The target is the outer-membrane lipoprotein carrier protein from Aestuariicella.

Target sequence: MKNIRMLALTVLTVWWGACASNAFAASAAEKLTEQLAPLTAITGRFTQIQKDAEGDVFSRSSGTFTMQRPGMLRWETLEPFPQLLVTDGNKIWLYDEDLEQVTISSVDEQLNQTPAIIFSGELKQIKQQFDVYTKDGARFSLKPKGSGEVYQRLDIEFENNLIKRMMILDGFGQTTEFALTDVTATAVKPLSHFQFQAPQGTDVLVHE

Starting nanobody, numbered sequentially along the chain: EVQLVESGGGLVQAGGSLRLSCVASGIDIDIAYLAWYRQPPGNERDWVATIFGDFIKYADSVKGRFTVSRDNAKNTLYLQMNSLEPEDTATYYCWDEFFEIWGQGTLVTVSS

This is the structural model for those sequences.
Amino acid sequence: MKNIRMLALTVLTVWWGACASNAFAASAAEKLTEQLAPLTAITGRFTQIQKDAEGDVFSRSSGTFTMQRPGMLRWETLEPFPQLLVTDGNKIWLYDEDLEQVTISSVDEQLNQTPAIIFSGELKQIKQQFDVYTKDGARFSLKPKGSGEVYQRLDIEFENNLIKRMMILDGFGQTTEFALTDVTATAVKPLSHFQFQAPQGTDVLVHE
Amino acid sequence: EVQLVESGGGLVQAGGSLRLSCVASGIDIDIAYLAWYRQPPGNERDWVATIFGDFIKYADSVKGRFTVSRDNAKNTLYLQMNSLEPEDTATYYCWDEFFEIWGQGTLVTVSS
């Protein structure tokens, strides 16, 4: 009985120590997922700046957003030209009010071309789709694992456990930078908030 | 964890050449947003060059003399410095713009 108890205590102590050591070595993808997990329904304002490969700004826009899991996003550009990007997790609507045109795509076809991948994608898939890097658990850089990716790099910066900034580097050296402000939790919205019904006279384009 | 380590500094005669290395760990050099800076003795750090993705930009003072390149297999950024002048004497630093991480620096001394 004494030797059995000593062996059991030794085994438990070694096992507990090994588990504790492994728990402190969370990967960058796991840390990113932990930062994203509590952001289940949020709203805020954004500013967006696009730069060419020379670093010259060629576009500025601003507006509001609502993100809600699973996979729902409403991204409304208000300035300078009204545009609505909305997804229910299956389809993406891109509505240009001035052109009176909506483009309808599947999430699978558009996932690599919008910031929606962060807000609307499943968190476990981030690890499968990206190599993730971090220094401090607040700033993350993501490299797509695929060979035909639209993006070379996606950056996410957190402040106070909320997304503060994002940046996308595309294959042409253009950058799109997002600054998020007034980010707060929101009440769960009905699915219809993340869908679009085209007004009469709207030109409808469907991409497969 | 992202880390940067510079090497290749030393003493060189004016008109000579030197190649600096910056070995990155904890990030893929292919996507890193890196820059070379230099700090002349008694002065602030000056920007030298920036690389992100496949795109490179140089300060006017080094354009045509300095070349940035990388070796993805070695996860290493290079600064090839040609036609060196005494004014190029500085400690050279590798900098990650996004993570805000400096290397420890490597000293380059250009004698007249």
């Amino acid at each position: 009985m004494k030797n059995i108890r000593m062996l059991a205590l030794t085994v438990l102590t070694v096992w507990w120590g090994a588990c504790a050591s492994n728990a402190f070595a969370a990967s960058a993808a796991e840390k990113l997922t932990e930062q994203l997990a509590p952001l289940t329904a949020i709203t805020g304002r954004f500013t967006q700046i696009q730069k060419d490969a020379e670093g010259d700004v060629f576009s500025r826009s601003s507006g509001t957003f609502t993100m809600q899991r699973p996979g729902m996003l409403r991204w409304e550009t208000l300035e300078p030209f009204p545009q609505l990007l909305v997804t229910d997790g299956n389809k993406i609507w891109l509505y240009d009010e001035d052109l009176e045109q909506v483009t309808i795509s599947s999430v699978d076809e558009q996932l690599n071309q919008t910031p929606a991948i962060i807000f609307s994608g499943e968190l476990k898939q981030i690890k499968q789709q990206f190599d993730v890097y971090t220094k401090d658990g607040a700033r993350f850089s993501l490299k797509p694992k695929g060979s035909g990716e639209v993006y070379q790099r996606l950056d996410i910066e957190f402040e106070n456990n909320l997304i503060k900034r994002m940046m996308i580097l595309d294959g042409f050296g253009q950058t799109t930078e997002f600054a998020l402000t007034d980010v707060t939790a929101t009440a769960v919205k009905p699915l219809s908030h993340f869908q679009f019904q085209a007004p009469q006279g709207t030109d409808v384009l469907v991409h497969e | 964890e992202v880390q940067l380590v510079e090497s290749g500094g030393g003493l060189v005669q004016a008109g000579g050449s030197l190649r600096l290395s910056c070995v990155a760990s904890g990030i893929d050099i292919d996507i890193a947003y890196l820059a070379w800076y230099r700090q002349p003795p008694g002065n602030e750090r000056d920007w030298v060059a920036t690389i992100f993705g496949d795109f490179i930009k140089y300060a006017d003072s080094v354009k045509g003399r300095f070349t940035v390149s990388r070796d993805n297999a070695k996860n290493t950024l290079y600064l090839q410095m040609n036609s060196l002048e005494p004014e190029d004497t500085a400690t050279y630093y590798c900098w990650d713009e996004f993570f805000e991480i400096w290397g420890q620096g490597t000293l380059v001394t250009v004698s007249s």

All structures and outcomes here were computed, and none was checked by experiment.

## Mutant 1

The nanobody first received G53→H/F99→I. G53 in CDR2 had grazed target Q152 and L169, while F99 in CDR3 lay against target Y133, T134, K135, R139 and S141 and hydrogen-bonded to the R139 backbone. Predicted affinity fell sharply, and the mutant could not be placed reliably. Isoleucine may cover less of that broad patch, though either replacement could have been responsible.

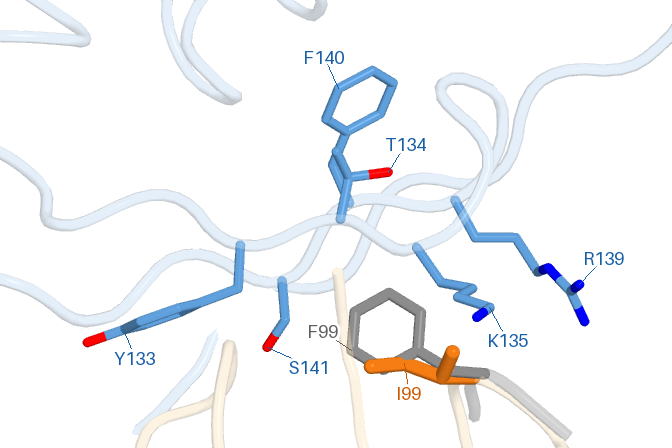
F99→I, overlaid on the parent's pose, with the old side chain gray, the new one orange, and target Y133, T134, K135, R139, F140 and S141 blue. The close-ups each come from a single predicted structure, whose polar contacts are dashed; the description keeps to bonds found in a majority of the models.

## Mutant 2

A32→S added a hydroxyl to a CDR1 residue that only brushed target R153. Computed binding went down. The binding arrangement was uncertain, leaving no contacts to explain the drop.

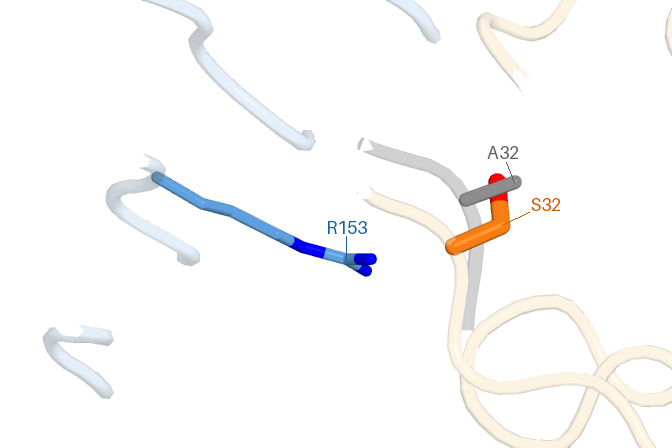
A32→S beside target R153.

## Mutant 3

Next came I27→L/D28→K/F99→L. In CDR1, I27 and D28 both touched target Y133, and D28 formed a salt bridge with target K143. F99 covered the patch around target Y133 and R139. Predicted binding was much weaker, with no dependable structure. Lysine at 28 would put like charges together, a plausible cost alongside the loss of the ring at 99.

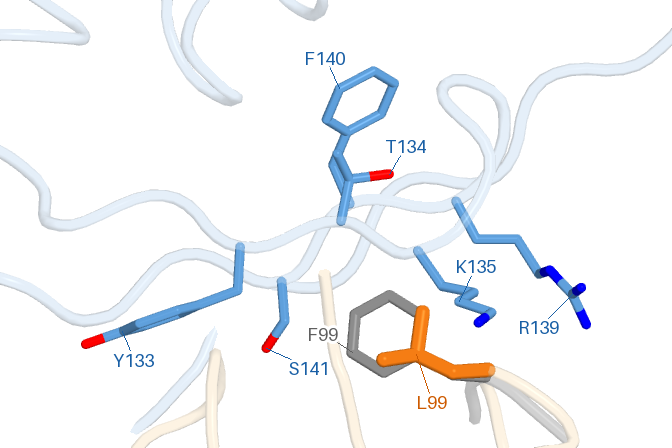
F99→L, overlaid on the parent's pose, with target Y133, T134, K135, R139 and S141.

## Mutant 4

F98→M replaced the CDR3 ring that rested on target R139, F140, S141 and D155, at a position also making a backbone hydrogen bond to R139. This alone lowered predicted affinity greatly and left the complex poorly defined. Methionine is also hydrophobic, so the site probably favors the flat, rigid shape of phenylalanine.

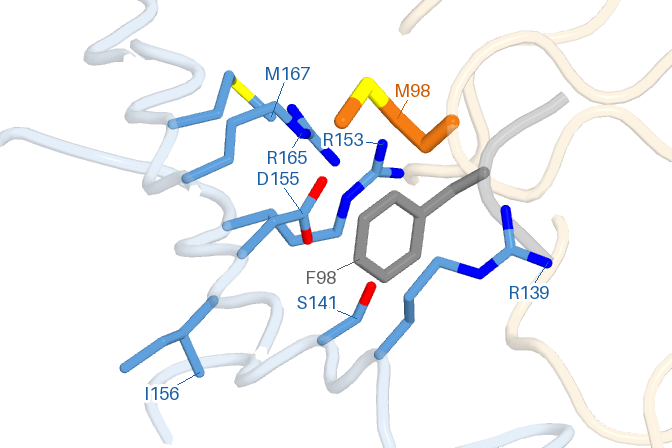
F98→M among target R139, S141, R153, D155 and I156.

## Mutant 5

I27→V/I101→K changed the residues touching target Y133 and K135, respectively. Computed binding dropped steeply, and no trustworthy pose emerged. A lysine in CDR3 might be repelled by target K135, but its effect was not separated from the shortening at 27.

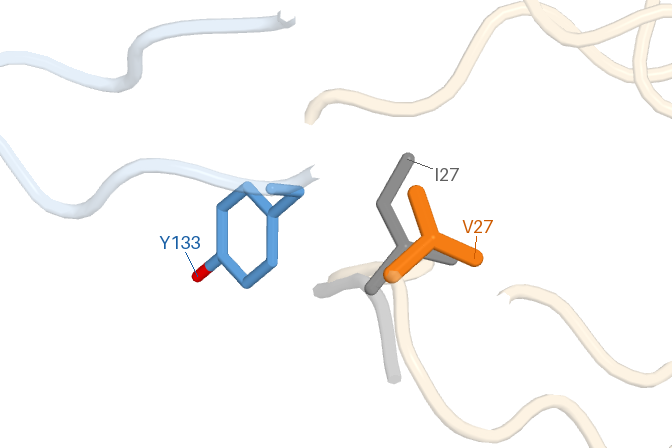
I27→V, overlaid on the parent's pose, near target Y133.

## Mutant 6

In F55→L/F98→P, the first replacement removed a CDR2 ring lying against target A53, F172 and G173, and the second removed the ring between target R139 and D155. The result was far weaker predicted binding, without a clear placement. Proline lacks a backbone NH and restricts loop shape, so it may also have disturbed the backbone pairing with target R139.

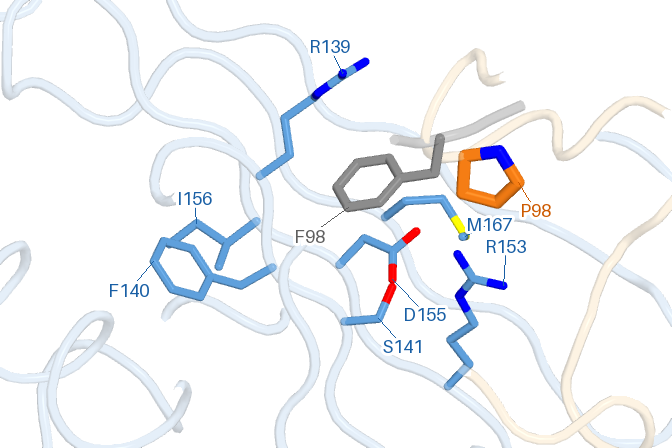
F98→P with target R139, F140, S141, D155 and I156.

## Mutant 7

F52→M/F99→S exchanged a CDR2 ring touching target L169 and the CDR3 ring beside target Y133 and R139. Predicted affinity fell a long way, and the pose was unresolved. Serine is probably too small to fill the space at 99, although the methionine may have contributed.

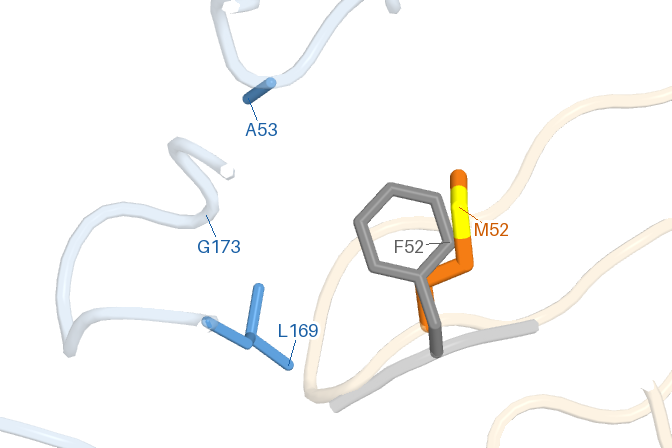
F52→M, overlaid on the parent's pose, with target A53, L169 and G173.

## Mutant 8

I27→V/I101→N returned to the isoleucines contacting target Y133 and K135. Predicted binding was weaker. N101 still met target K135, but V27 scarcely reached Y133. Nanobody I31 gained contact with target R153, while F55 shifted from target F172 and G173 toward E54. Reduced hydrophobic contact may explain the loss. Because mutant 5 shared V27 and fared worse, asparagine seemed less costly than lysine at 101.

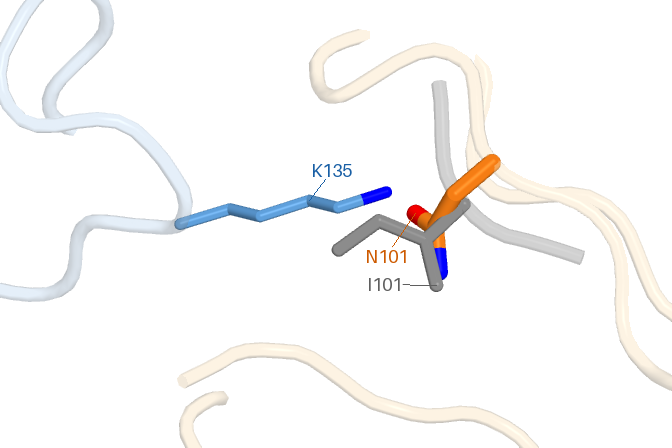
I101→N next to target K135.

## Mutant 9

I27→R/G53→R put arginines in place of the isoleucine on target Y133 and the glycine near target Q152 and L169. Computed binding declined. R27 hydrogen-bonded to target S141 but sat close to the positive target R153, and R53 made only glancing contacts. Nanobody I31 moved from target Y133 to R153, and F55 left target F172 and G173. Repulsion and lost packing may have outweighed the new bond.

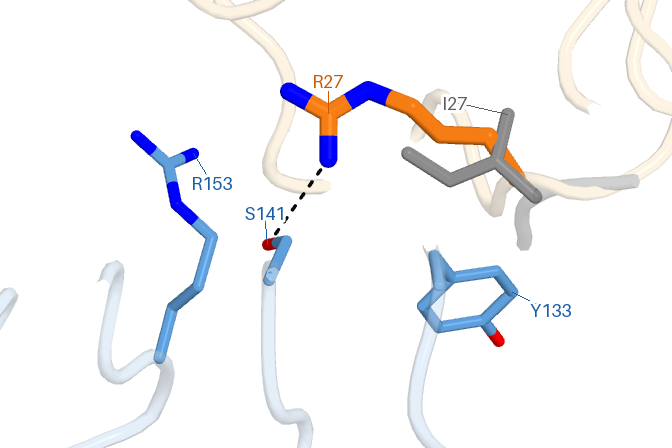
I27→R with target Y133, S141 and R153.

## Mutant 10

The replacements were G26→S/G53→R/F55→Q. G26 in CDR1 had skimmed target Y133, G53 had skimmed target Q152 and L169, and F55 had rested on target A53, F172 and G173. Predicted affinity rose, and this mutant became the parent sequence.

S26 now lay against target Y133, R53 hydrogen-bonded to target Q152, and Q55 bonded to the backbone of target A53 while touching E54. Framework residue V2 reached target T134 and K135, and I31 met target R153. Meanwhile, I27 and I31 left target Y133, and D30 lost its salt bridge to target K143. Polar side chains probably suited the polar groups facing CDR2. However, R53 had also appeared in mutant 9 without that bond, and no single replacement can take the credit.

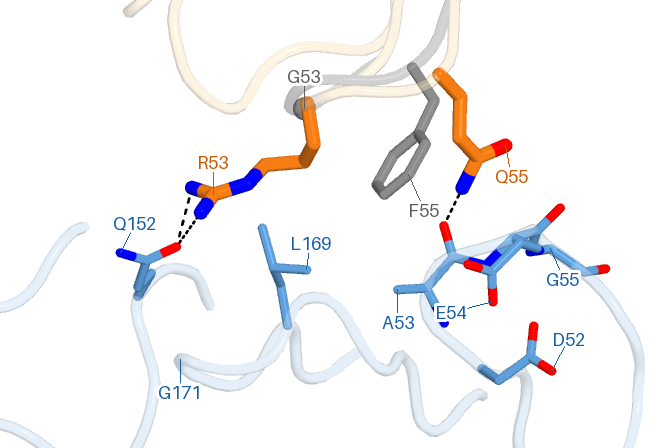
F55→Q/G53→R, with the old binder overlaid on the new pose, near target A53, E54, Q152 and L169.

## Mutant 11

A32→S was tried on the new parent sequence, where the alanine still made only light contact with target R153. Computed binding went up, and the serine was kept. S32 hydrogen-bonded to target R153. Nanobody D28 and F99 gained packing with target K143 and R139, respectively, while F98 left target S141. Given the drop in mutant 2, the three intervening replacements probably positioned CDR1 so that the hydroxyl could find its partner.

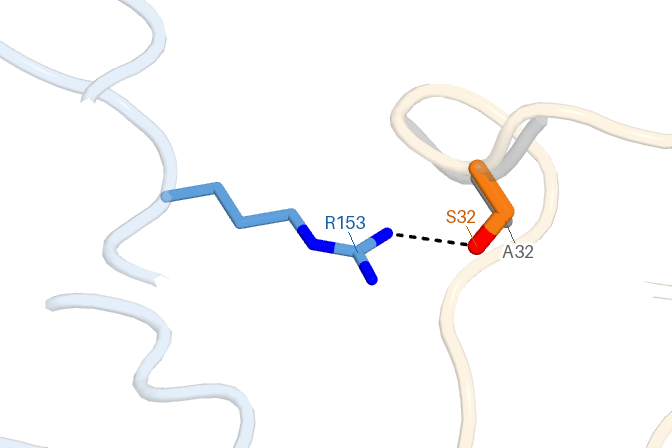
A32→S and target R153.

## Mutant 12

F99→I, this time alone, replaced the ring contacting target Y133, T134, R139 and S141. Predicted binding became much weaker. I99 only grazed target K135 and R139, and the backbone bond to R139 disappeared. Although Q55 gained contact with target G55, S32 lost its bond to target R153 and D28 its packing on target K143. The ring seemed both to fill its own site and to help hold CDR1 in place.

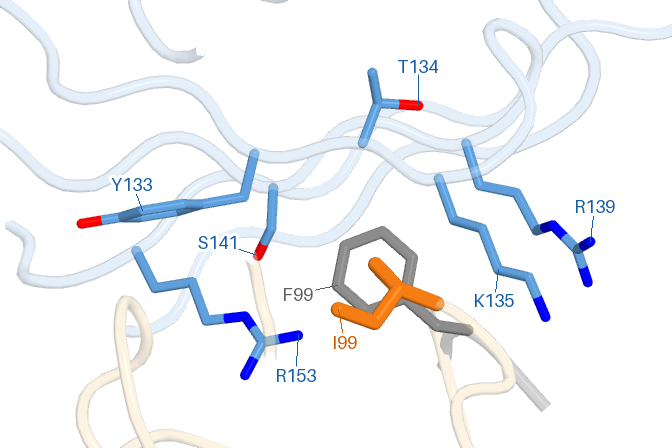
F99→I with target Y133, T134, K135, R139 and S141.

## Mutant 13

R53→Y/F98→L altered the arginine bonded to target Q152 and the ring on target R139, F140 and D155. There was a large fall in predicted affinity. Y53 settled against target L169, G171 and G173, bonding to the G171 backbone. L98 kept the backbone bond to target R139 but lay against S141 and D155, away from F140, and S32 lost its bond to target R153. The new tyrosine contacts apparently could not offset these losses.

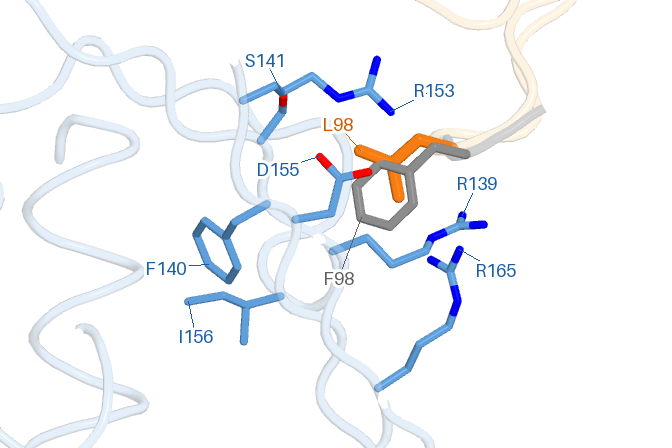
F98→L among target R139, F140, S141 and D155.

## Mutant 14

R53→H/F99→Y replaced the partner of target Q152 and added a hydroxyl to the ring beside target Y133 and R139. Computed binding went far down, with no credible pose. Histidine may have been too short to reach target Q152, or the hydroxyl may not have fitted, so tyrosine alone remained untested.

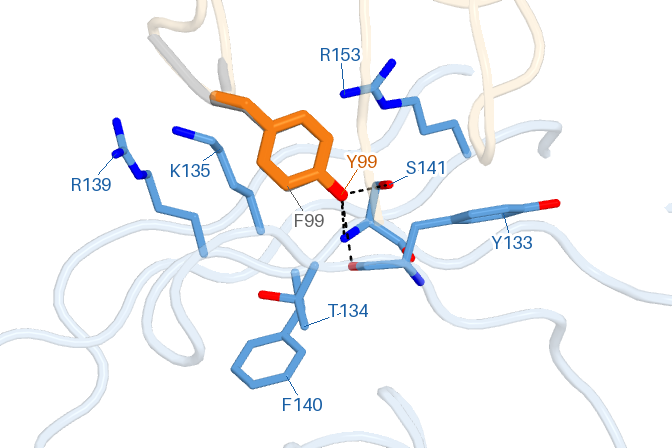
F99→Y with target Y133, T134, R139 and S141.

## Mutant 15

I31→L/E100→K changed both CDR1 and CDR3. I31 had touched target K143, R153 and L169, with a backbone hydrogen bond to R153, and E100 had formed a salt bridge with target R139. Predicted binding was stronger, making this the parent sequence.

L31 kept the backbone bond and lay against target Q152 and L169. K100 still touched target R139 without the salt bridge, F99 lost its backbone bond to R139, and framework residue E1 reached target K135. Leucine may have fitted better beside target L169, but the contacts did not clearly explain the gain. The salt bridge was dispensable in this combination, which does not show that lysine itself helped.

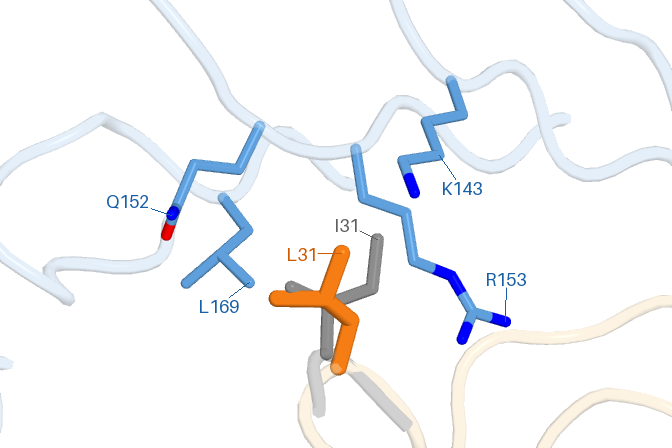
I31→L with target K143, Q152, R153 and L169.

## Mutant 16

D28→Q/F52→T/R53→S involved the salt bridge to target K143, the ring on target L169 and T175, and the hydrogen bond to target Q152. Predicted affinity dropped heavily, and the complex could not be modelled with confidence. Losing a charge pair while shortening two CDR2 side chains probably removed too much support at once.

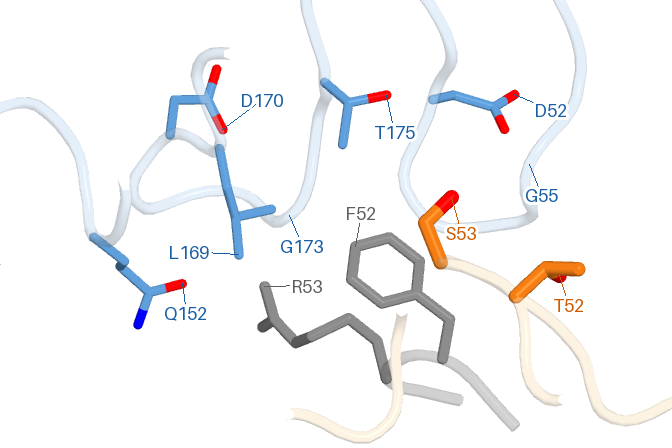
R53→S/F52→T, overlaid on the parent's pose, with target Q152, L169, G173 and T175.

## Mutant 17

F98→E put an acid in place of the ring contacting target R139, F140, D155 and I156. Predicted binding weakened greatly, and the placement was unreliable. Despite the nearby arginine, glutamate would give up aromatic packing and bring a negative charge close to target D155.

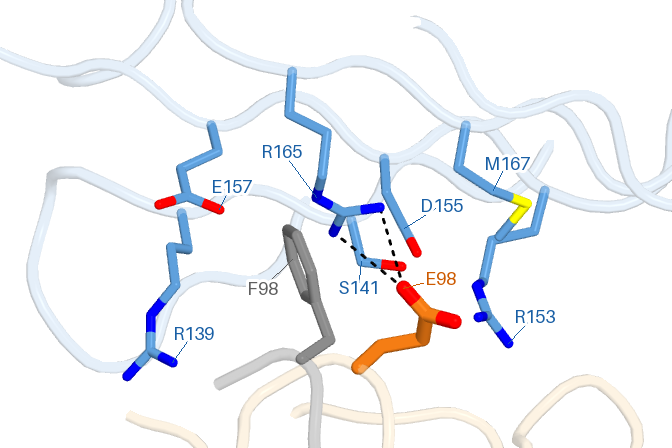
F98→E near target R139, R153, D155 and E157.

## What the target favors

Mutant 15 was the best design, carrying G26→S/I31→L/A32→S/G53→R/F55→Q/E100→K. Its predicted binding was far stronger than that of the starting nanobody, with moderate confidence in the modelled interface.

Final sequence: EVQLVESGGGLVQAGGSLRLSCVASSIDIDLSYLAWYRQPPGNERDWVATIFRDQIKYADSVKGRFTVSRDNAKNTLYLQMNSLEPEDTATYYCWDEFFKIWGQGTLVTVSS

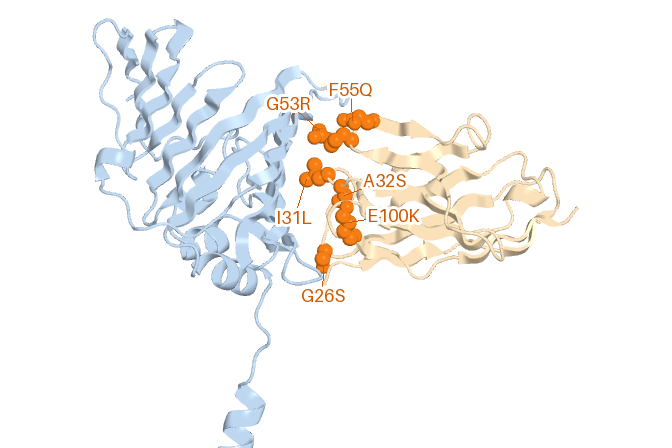
The final complex, with the target pale blue, the nanobody pale orange and side chains that differ from the start as orange spheres.

The predictions most clearly favor phenylalanine at nanobody positions 98 and 99, covering the target surface around Y133, R139, F140 and D155. Every mutant that altered either ring had much weaker computed binding, including those with a single replacement.

In CDR1, the favored design has serine at 26 against target Y133, an acid at 28 for target K143, and leucine at 31 beside target L169. Serine at 32 helps when it can reach target R153. In CDR2, the predictions favor a ring at 52 over target L169 and long polar side chains at 53 and 55, bonding to target Q152 and the A53 backbone. Most of this evidence comes from combined replacements.

The predictions argue against nonaromatic residues at 98 or 99 and, less firmly, against positive charge at 27, 28 or 101, near target R153, K143 and K135. Lysine at 100 was tolerated beside target R139, so charge needs judging position by position.